Target, a cupin from Kibdelosporangium aridum: MIVVENARMAETPNAVLASLATPSLGSKDLSTWRVSMQEGAQGPVHAIDREQVWVTLAGTVEFIADGSAKLVRTGQAAILPAGEVRQVRVVDGPVEALVCMSVGGFASVPGSDARHPLPWAE

Starting nanobody: QVQLQESGGGLVQAGGSLRLSCAASGNISSSMTMGWYRQAPGKEREFVAGIRGGGTNPADSVKGRFTISRDNAKNTVYLQMNSLKPEDTAVYYCAATDLKGWEQYWGQGTQVTVSS

Backbone model:
């Protein structure tokens, strides 16, 4: 077994991400990272070609997907299906969350076939 | 930073046509996907059409009626809306997305109202 001693940090305009257990850090099947988002932050509208599990550890986010908006409060989890277009917004920040998915996922934007890696998941 | 300004919204009769414009300024990258989204009263925002490079992809609900296009010299994206229906009534938003940096920028929206 491996204990990952130091998270690999990344930033986006909307979040700070800490890679916890990913292929580059020694995992084989799963990528996990921690997301920190401030009050008022929101991510881009996108889809991922792997299922993701989002666990809210602090604060509350709203996921907009499939024509509806649903809250994910502290202690709750969201299952984000592969291919589903979604957007996350902070509604009670600051937010801390744990995200998990299988290795090898790519992001895309509606209206484009281009695939983008998620550096924090690799 | 990218700034987006929509224009061309208004009131139009069912069956009519309207062209929306989205003028982009700032650090526009060729890797960005430009897109139109809309939000009708009481509904969540939905994807309408997107363009990246020369490739376009309309949503199924507007395929055949709406066409997205781009004038790179003017940094402007257009949405040509034909055969308009009352259910097309919404605020239309332009967005620029660059997933390389996990960035997305939104315009302020332009109202389209289709009367019967």
């Amino acid at each position: 077994m491996i204990v990952v001693e130091n998270a690999r940090m990344a930033e986006t305009p909307n979040a700070v991400l800490a890679s916890l257990a990913t292929p580059s850090l020694g995992s084989k099947d799963l990528s996990t990272w921690r997301v920190s988002m401030q009050e008022g932050a929101q991510g881009p509208v996108h889809a991922i070609d792997r299922e993701q599990v989002w666990v809210t550890l602090a604060g509350t986010v709203e996921f907009i997907a499939d024509g509806s908006a649903k809250l994910v409060r502290t202690g709750q989890a969201a299952i984000l299906p592969a291919g589903e277009v979604r957007q996350v917004r902070v509604v009670d920040g600051p937010v801390e969350a744990l995200v998990c998915m299988s290795v090898g996922g790519f992001a895309s934007v509606p209206g484009s076939d281009a695939r983008h890696p998620l550096p924090w998941a690799e | 930073q990218v700034q987006l300004q929509e224009s061309g919204g208004g009131l139009v009769q069912a069956g009519g046509s309207l062209r929306l414009s989205c003028a982009a300024s700032g650090n526009i990258s060729s890797s960005m996907t430009m897109g139109w989204y809309r939000q009708a009263p009481g509904k969540e925002r939905e994807f309408v059409a997107g363009i990246r490079g020369g490739g376009t992809n309309p949503a199924d609900s507007v395929k055949g009626r709406f066409t997205i296009s781009r004038d790179n010299a003017k940094n402007t994206v257009y949405l040509q809306m034909n055969s308009l229906k009352p259910e097309d009534t919404a605020v239309y938003y332009c967005a620029a997305t660059d997933l390389k940096g996990w960035e997305q920028y939104w315009g302020q929206g332009t109202q389209v109202t289709v009367s019967s």

The site consisted mostly of target loops, around Pro13, around Pro44 and Val45, and from Val109 to Leu118, with Trp120 on a helix. The nanobody met it with all three CDRs and part of its framework. Numbering runs sequentially along each chain, not by an antibody scheme, and all mutations were in the nanobody. The structures and effects described here were computed by a prediction model and may not hold for real binding.

The first mutant changed two CDR3 residues, Leu99 to Ser and Trp102 to Leu. Leu99 had lain against the target's Pro44, Ala107, Ser108, Val109 and His116, and Trp102 against its Thr12, Pro44, His46, Ala107 and Trp120. Predicted affinity decreased sharply, and the model could not place the nanobody reliably. The smaller side chains probably left this largely nonpolar surface poorly filled.

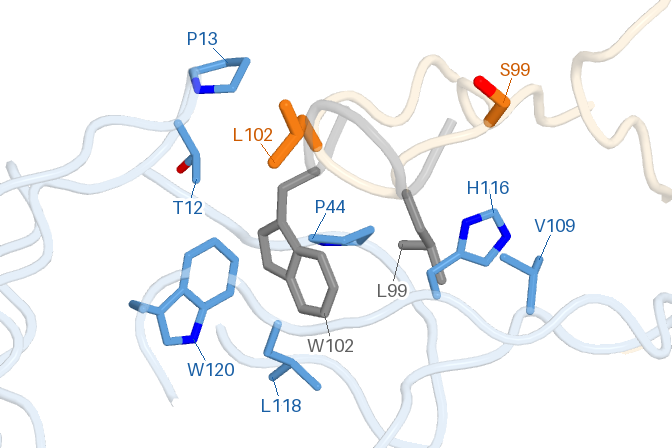
Trp102 to Leu and Leu99 to Ser, overlaid on the earlier pose near target Pro44, Val109 and Trp120, with old side chains gray, new ones orange and target residues blue. Each close-up shows one of several predicted models, with close polar atoms joined by dashes; the text follows the consensus of the predictions, so the two can differ.

Next came Thr33 to Tyr, Leu99 to Thr and Gln104 to Asp. Thr33, in CDR1, had touched target Val109 and Ser112, while Gln104 had rested on target Pro44 and Val45 and hydrogen-bonded to the Val45 backbone. This was expected to be a much weaker binder, with no dependable pose. The shorter Asp may have been unable to make that bond.

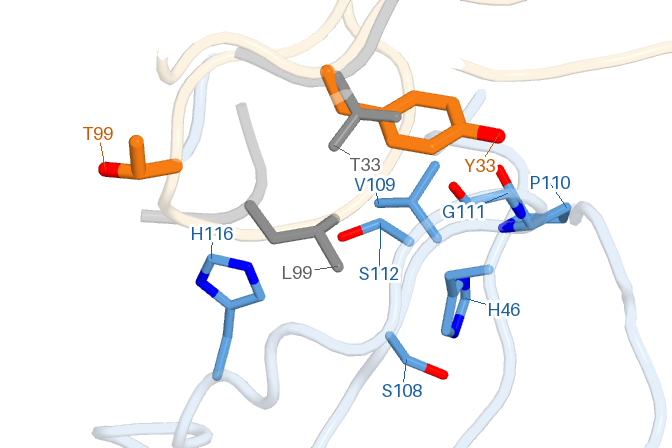
Leu99 to Thr and Thr33 to Tyr, overlaid on the earlier pose near target Val109, Ser112 and His116.

Thr33 to Lys was paired with Arg52 to Pro, in CDR2, where Arg had contacted target Ser112 and Ala114. The pair was predicted to diminish binding greatly and left the placement uncertain. A charge beside the target's Val109, or a proline straining CDR2, could have been responsible.

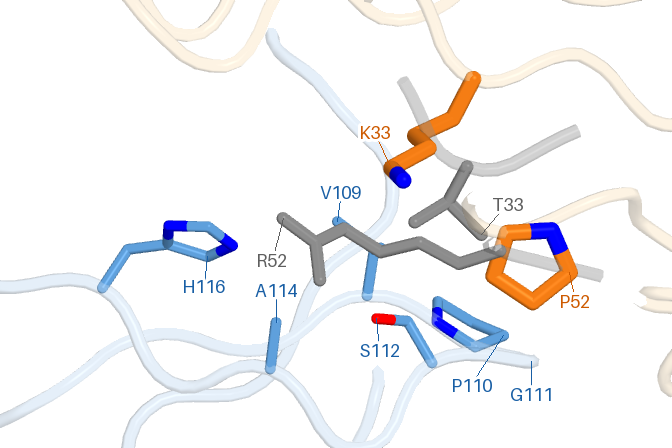
Thr33 to Lys and Arg52 to Pro, with target Val109, Ser112 and Ala114.

Thr33 to Leu, Leu99 to Gln and Trp102 to Ile changed residues on all sides of the target's Val109 and Pro44 patch. By the model, the mutant was far less likely to bind, and no convincing complex emerged. Like Leu, Ile probably could not cover the area of the Trp ring.

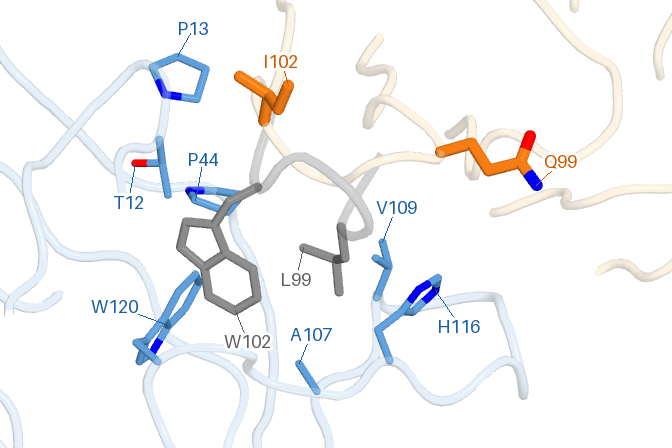
Trp102 to Ile and Leu99 to Gln, overlaid on the earlier pose near target Pro44, Val109 and Trp120.

Asn57 to Arg replaced a residue resting on target Gly111, and Gly101 to Phe one that grazed target Thr12 and Pro13. Predicted affinity increased, and this became the best design so far. Arg57 kept the Gly111 contact and formed a salt bridge with target Asp113. Phe101 only brushed Pro13, so the charge pairing seemed the likelier cause, though it was not tested alone.

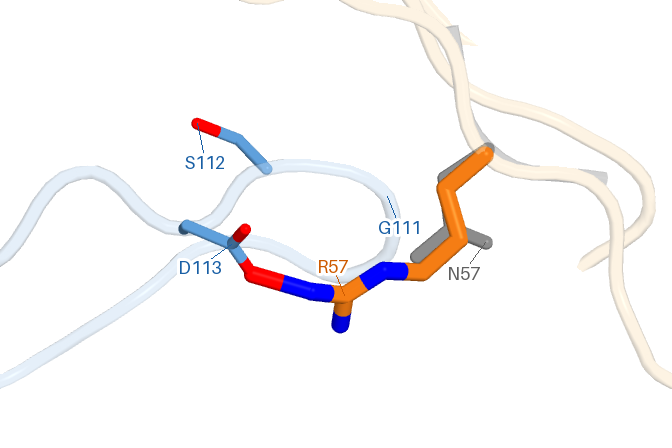
Asn57 to Arg, with target Gly111, Ser112 and Asp113.

On that design, Gly50 to Tyr, Arg52 to Leu and Arg57 to Tyr altered CDR2, where Gly50 had just skimmed target Pro110 and Gly111 and the arginines had met Ser112 and Asp113. Predicted affinity fell steeply, with no trustworthy pose. Tyr57 could not form a salt bridge, and Tyr50 may have crowded the target loop.

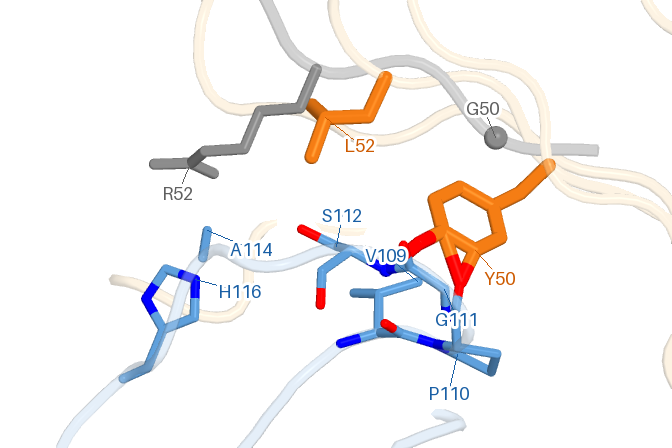
Gly50 to Tyr and Arg52 to Leu, with target Pro110, Gly111 and Ser112.

Thr33 to Ile, Arg52 to His and Leu99 to Met all involved residues lying along the target loop from Val109 to His116. The mutant was expected to be a stronger binder and became the best design so far. Ile33 still touched target Val109 and Ser112, and His52 hydrogen-bonded to Ser112. Met99 kept Pro44, Val109 and His116 but gave up Ala107 and Ser108, while the nanobody's Trp102 gained target Leu118. The hydrogen bond and the rearranged nonpolar packing may both have helped.

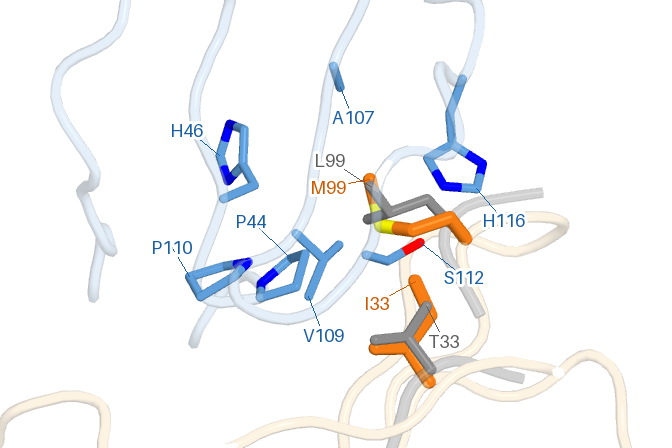
Leu99 to Met and Thr33 to Ile, with target Pro44, Val109, Ser112 and His116.

Gly50 to Lys and Phe101 to Leu, at lightly touching positions, came with Gln104 to Ser, at the bond to target Val45. Together they were predicted to diminish binding severely, and the pose was unresolved. Ser was perhaps too short to reach Val45, and Lys too large to replace Gly.

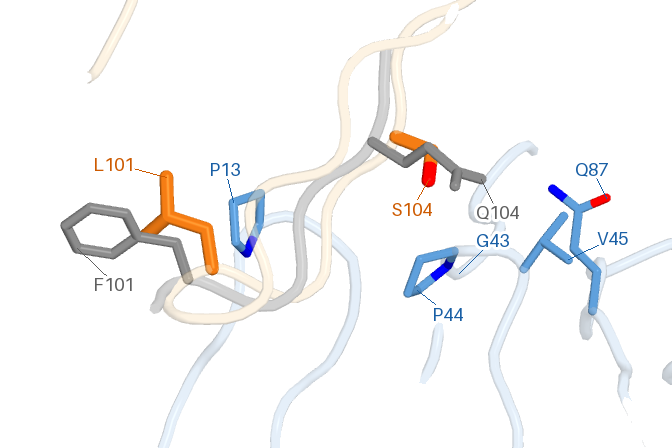
Gln104 to Ser and Phe101 to Leu, with target Pro13, Pro44 and Val45.

Ile33 to Trp and Met99 to Gln changed two residues that shared the target's Val109. The model rated this mutant much less likely to bind and found no reliable pose. Gln is about the size of Met, so its polarity may have mattered, as may the bulk of Trp.

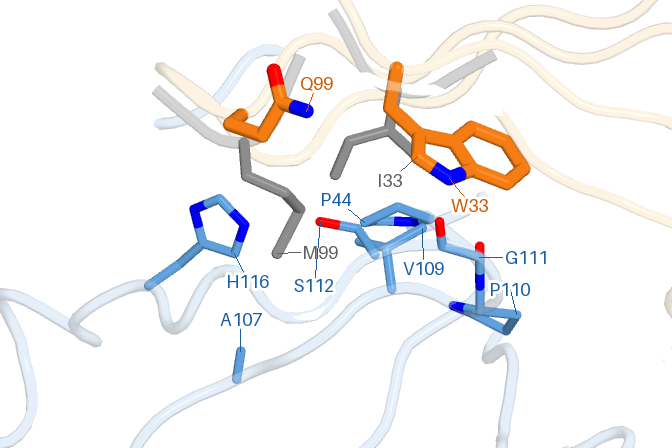
Met99 to Gln and Ile33 to Trp, overlaid on the earlier pose near target Pro44, Val109 and His116.

Gly55 to Lys changed a residue with no stable contact, and Glu103 to Val one that leaned on target Pro13. The pair was predicted to boost binding and gave the new best design so far. Lys55 joined Arg57 in pairing with target Asp113, Val103 stayed on Pro13, and the nanobody's Trp102 gained a backbone hydrogen bond to target Asn14. Both the added charge pairing and a nonpolar partner for the proline were plausible causes.

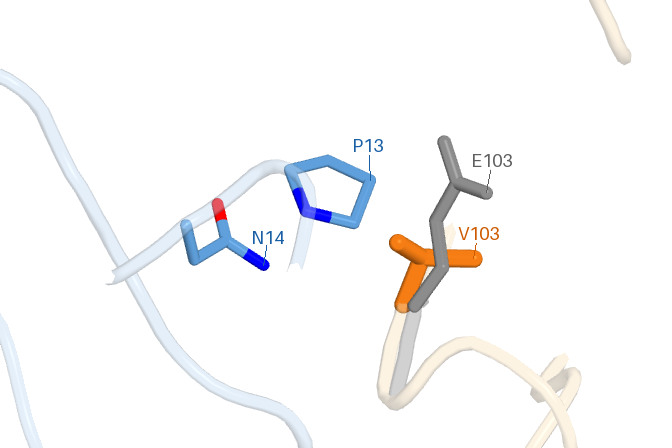
Glu103 to Val, with target Pro13 and Asn14.

Gly50 to Tyr, Ile51 to Tyr and Phe101 to Tyr followed, at positions that barely met target Gly111 or, for Phe101, Thr12 and Pro13. A much weaker binder was expected. Tyr50 hydrogen-bonded to target Ser112, but the nanobody's Ile33 and His52 both lost that residue. Tyr51 made no lasting contact and Tyr101 remained peripheral. The ring at 50 seemed to displace better interactions.

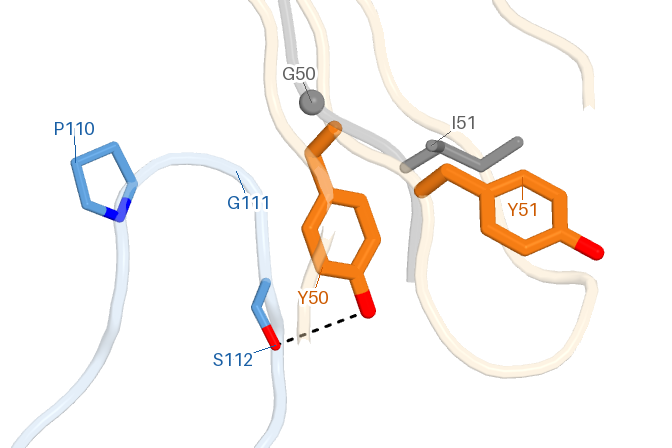
Gly50 to Tyr and Ile51 to Tyr, with target Pro110, Gly111 and Ser112.

Ile33 to Met, Lys55 to Asn and Val103 to Asp replaced partners of the target's Val109, Asp113 and Pro13, respectively. Predicted affinity decreased. Met33 additionally reached target His116 and Asp103 hydrogen-bonded to target Asn14, but the Lys55 salt bridge and Trp102's backbone bond disappeared. Those losses apparently outweighed the gains.

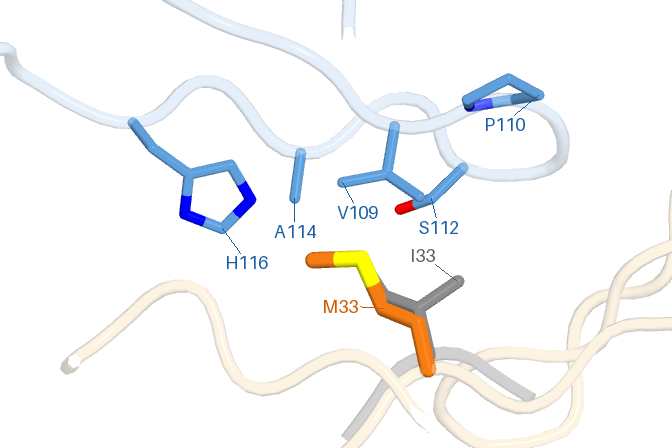
Ile33 to Met, with target Val109, Ser112 and His116.

Gly50 to Lys and Phe101 to Thr revisited the glancing contacts with target Gly111 and Pro13. By the model, binding became far less likely. Lys50 bonded to the Gly111 backbone and Thr101 settled on Pro13, yet the nanobody's Ile33 and His52 lost their packing on target Ser112, and Lys55 lost its salt bridge. A side chain at 50 again appeared to disturb its neighbors.

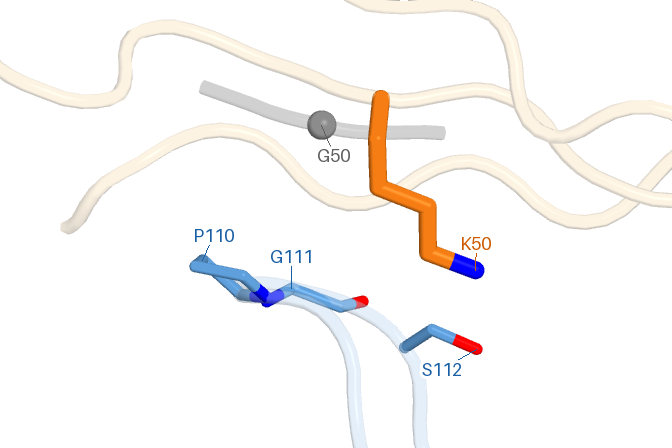
Gly50 to Lys, with target Pro110, Gly111 and Ser112.

Gly50 to Tyr was then combined with Arg57 to Leu, at the Asp113 salt bridge, and Thr97 to Ile, at a contact with target Val109. Predicted affinity dropped sharply. Ile97 kept Val109, but Leu57 lost the bridge. Tyr50 and Leu57 now covered target Pro110, while framework Phe47 lost target Pro110 and Gly111 and framework Glu44 lost target Ile64, suggesting that the nanobody had shifted.

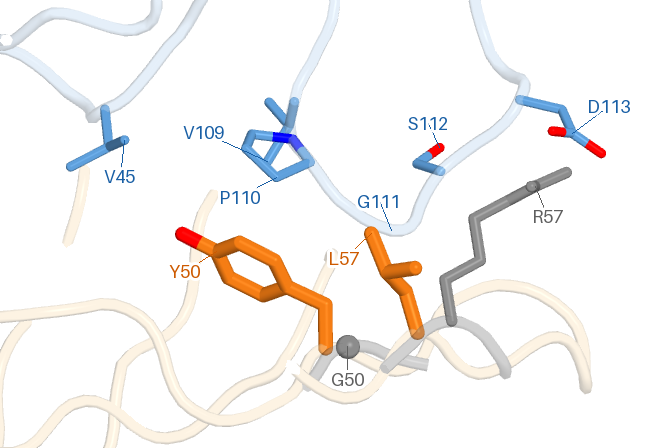
Arg57 to Leu and Gly50 to Tyr, with target Pro110, Gly111 and Asp113.

Gly50 to Ile and His52 to Asn changed the residues beside target Gly111 and Ser112. They were predicted to diminish binding greatly. Ile50 touched target Val109 and Gly111, and Asn52 preserved the hydrogen bond to Ser112, but neither Asn52 nor Ile33 packed against that serine. The bond alone was apparently not enough.

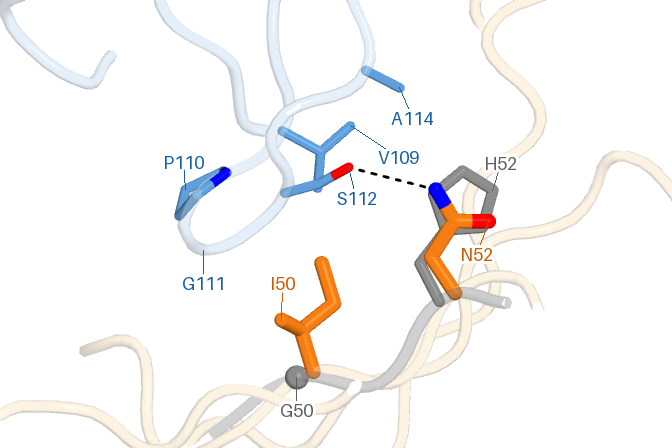
His52 to Asn and Gly50 to Ile, with target Val109, Gly111 and Ser112.

Ile33 to Thr, Gly50 to Ser and Phe101 to Leu altered contacts with target Val109 and Ser112, Gly111, and Pro13. This was expected to be a far weaker binder. Ser50 bonded to the target backbone at Pro110 and Gly111, but Thr33 held only Val109, and the polar links from the nanobody's His52, Lys55 and Trp102 were lost. Even a small side chain at 50 may have moved the loop.

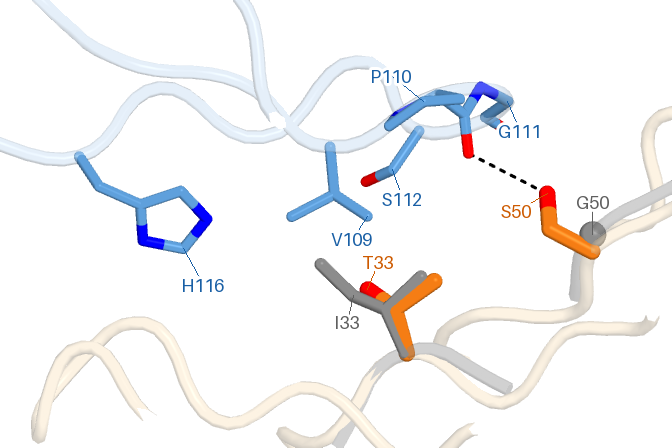
Ile33 to Thr and Gly50 to Ser, with target Val109, Pro110, Gly111 and Ser112.

Arg57 to Thr and Met99 to His replaced partners of the target's Asp113 and of its Pro44, Val109 and His116. Predicted affinity decreased greatly. Thr57 kept only Gly111, His99 hydrogen-bonded to His116 but left Pro44 and Val109, and Trp102's backbone bond vanished. The new bond probably could not repay the lost charge pairing and packing.

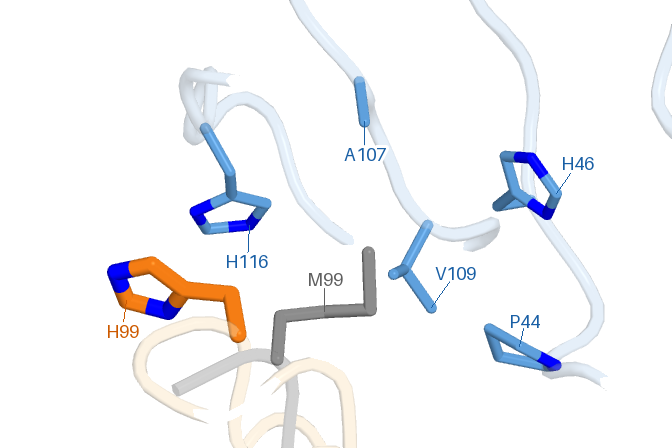
Met99 to His, with target Pro44, Val109 and His116.

Ile33 to Phe and Met99 to Leu swapped the nonpolar residues flanking target Val109. The model found the mutant much less likely to bind. Phe33 spread from target Val109 to Ser112 and Leu99 regained Ala107 and Ser108, but His52 lost its packing on Ser112 and Trp102 its bond to Asn14. Leu had been accommodated at the start, so crowding by Phe was the likelier explanation.

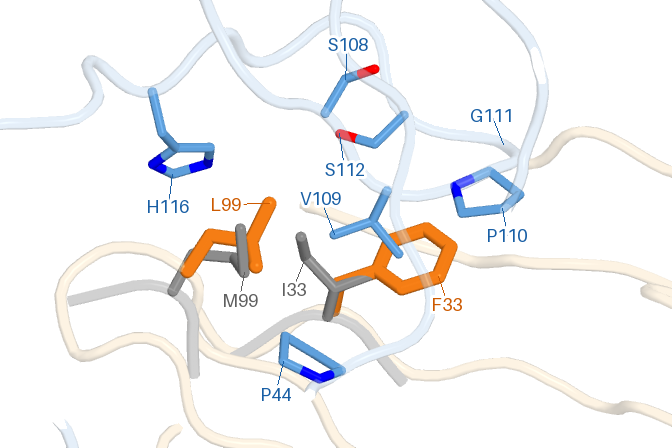
Met99 to Leu and Ile33 to Phe, with target Pro44, Val109, Ser112 and His116.

Ile33 to Thr and Thr97 to Ser changed residues on target Val109, alongside Gly50 to Asp beside Gly111. Predicted affinity fell heavily, and the model settled on no pose. Thinner packing on Val109 and a buried charge at 50 were both possible causes.

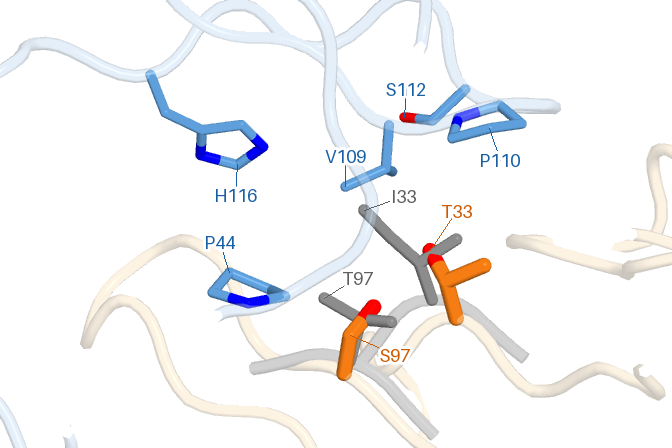
Ile33 to Thr and Thr97 to Ser, with target Val109, Pro110 and Ser112.

The best design overall carried Thr33 to Ile, Arg52 to His, Gly55 to Lys, Asn57 to Arg, Leu99 to Met, Gly101 to Phe and Glu103 to Val. It had a confidently modelled interface and was expected to be a much stronger binder than the start.

Final nanobody: QVQLQESGGGLVQAGGSLRLSCAASGNISSSMIMGWYRQAPGKEREFVAGIHGGKTRPADSVKGRFTISRDNAKNTVYLQMNSLKPEDTAVYYCAATDMKFWVQYWGQGTQVTVSS

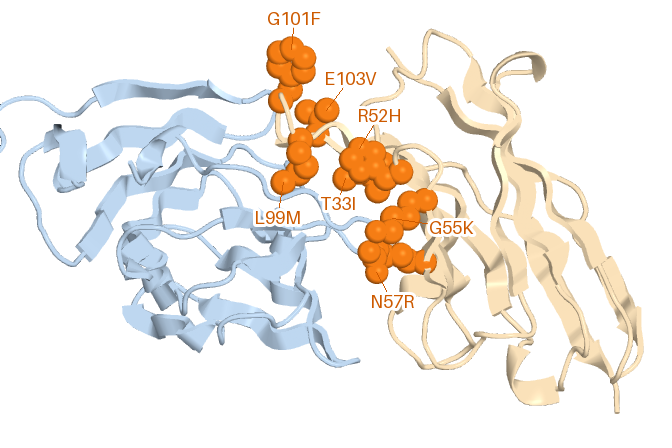
The final complex, with the target pale blue, the nanobody pale orange and side chains that differ from the start as orange spheres.

Because the mutations always came in groups, each position's role remained an inference. The predictions favored nonpolar packing over the target's Pro44 and Val109, with Met or Leu at nanobody position 99, Ile at 33 and Thr at 97, and the broad ring of Trp102 reaching target Trp120. They also favored His52 on target Ser112, positive side chains at 55 and 57 for Asp113, Val103 on Pro13, and Gln104 bonded to the Val45 backbone. Framework Tyr37, Glu44, Phe47 and Trp106 completed the interface. The model disfavored mutants with any replacement tried for Gly50, aromatic rings at 33, polar residues at 99, a smaller residue at 102, or neutral replacements for Lys55 and Arg57.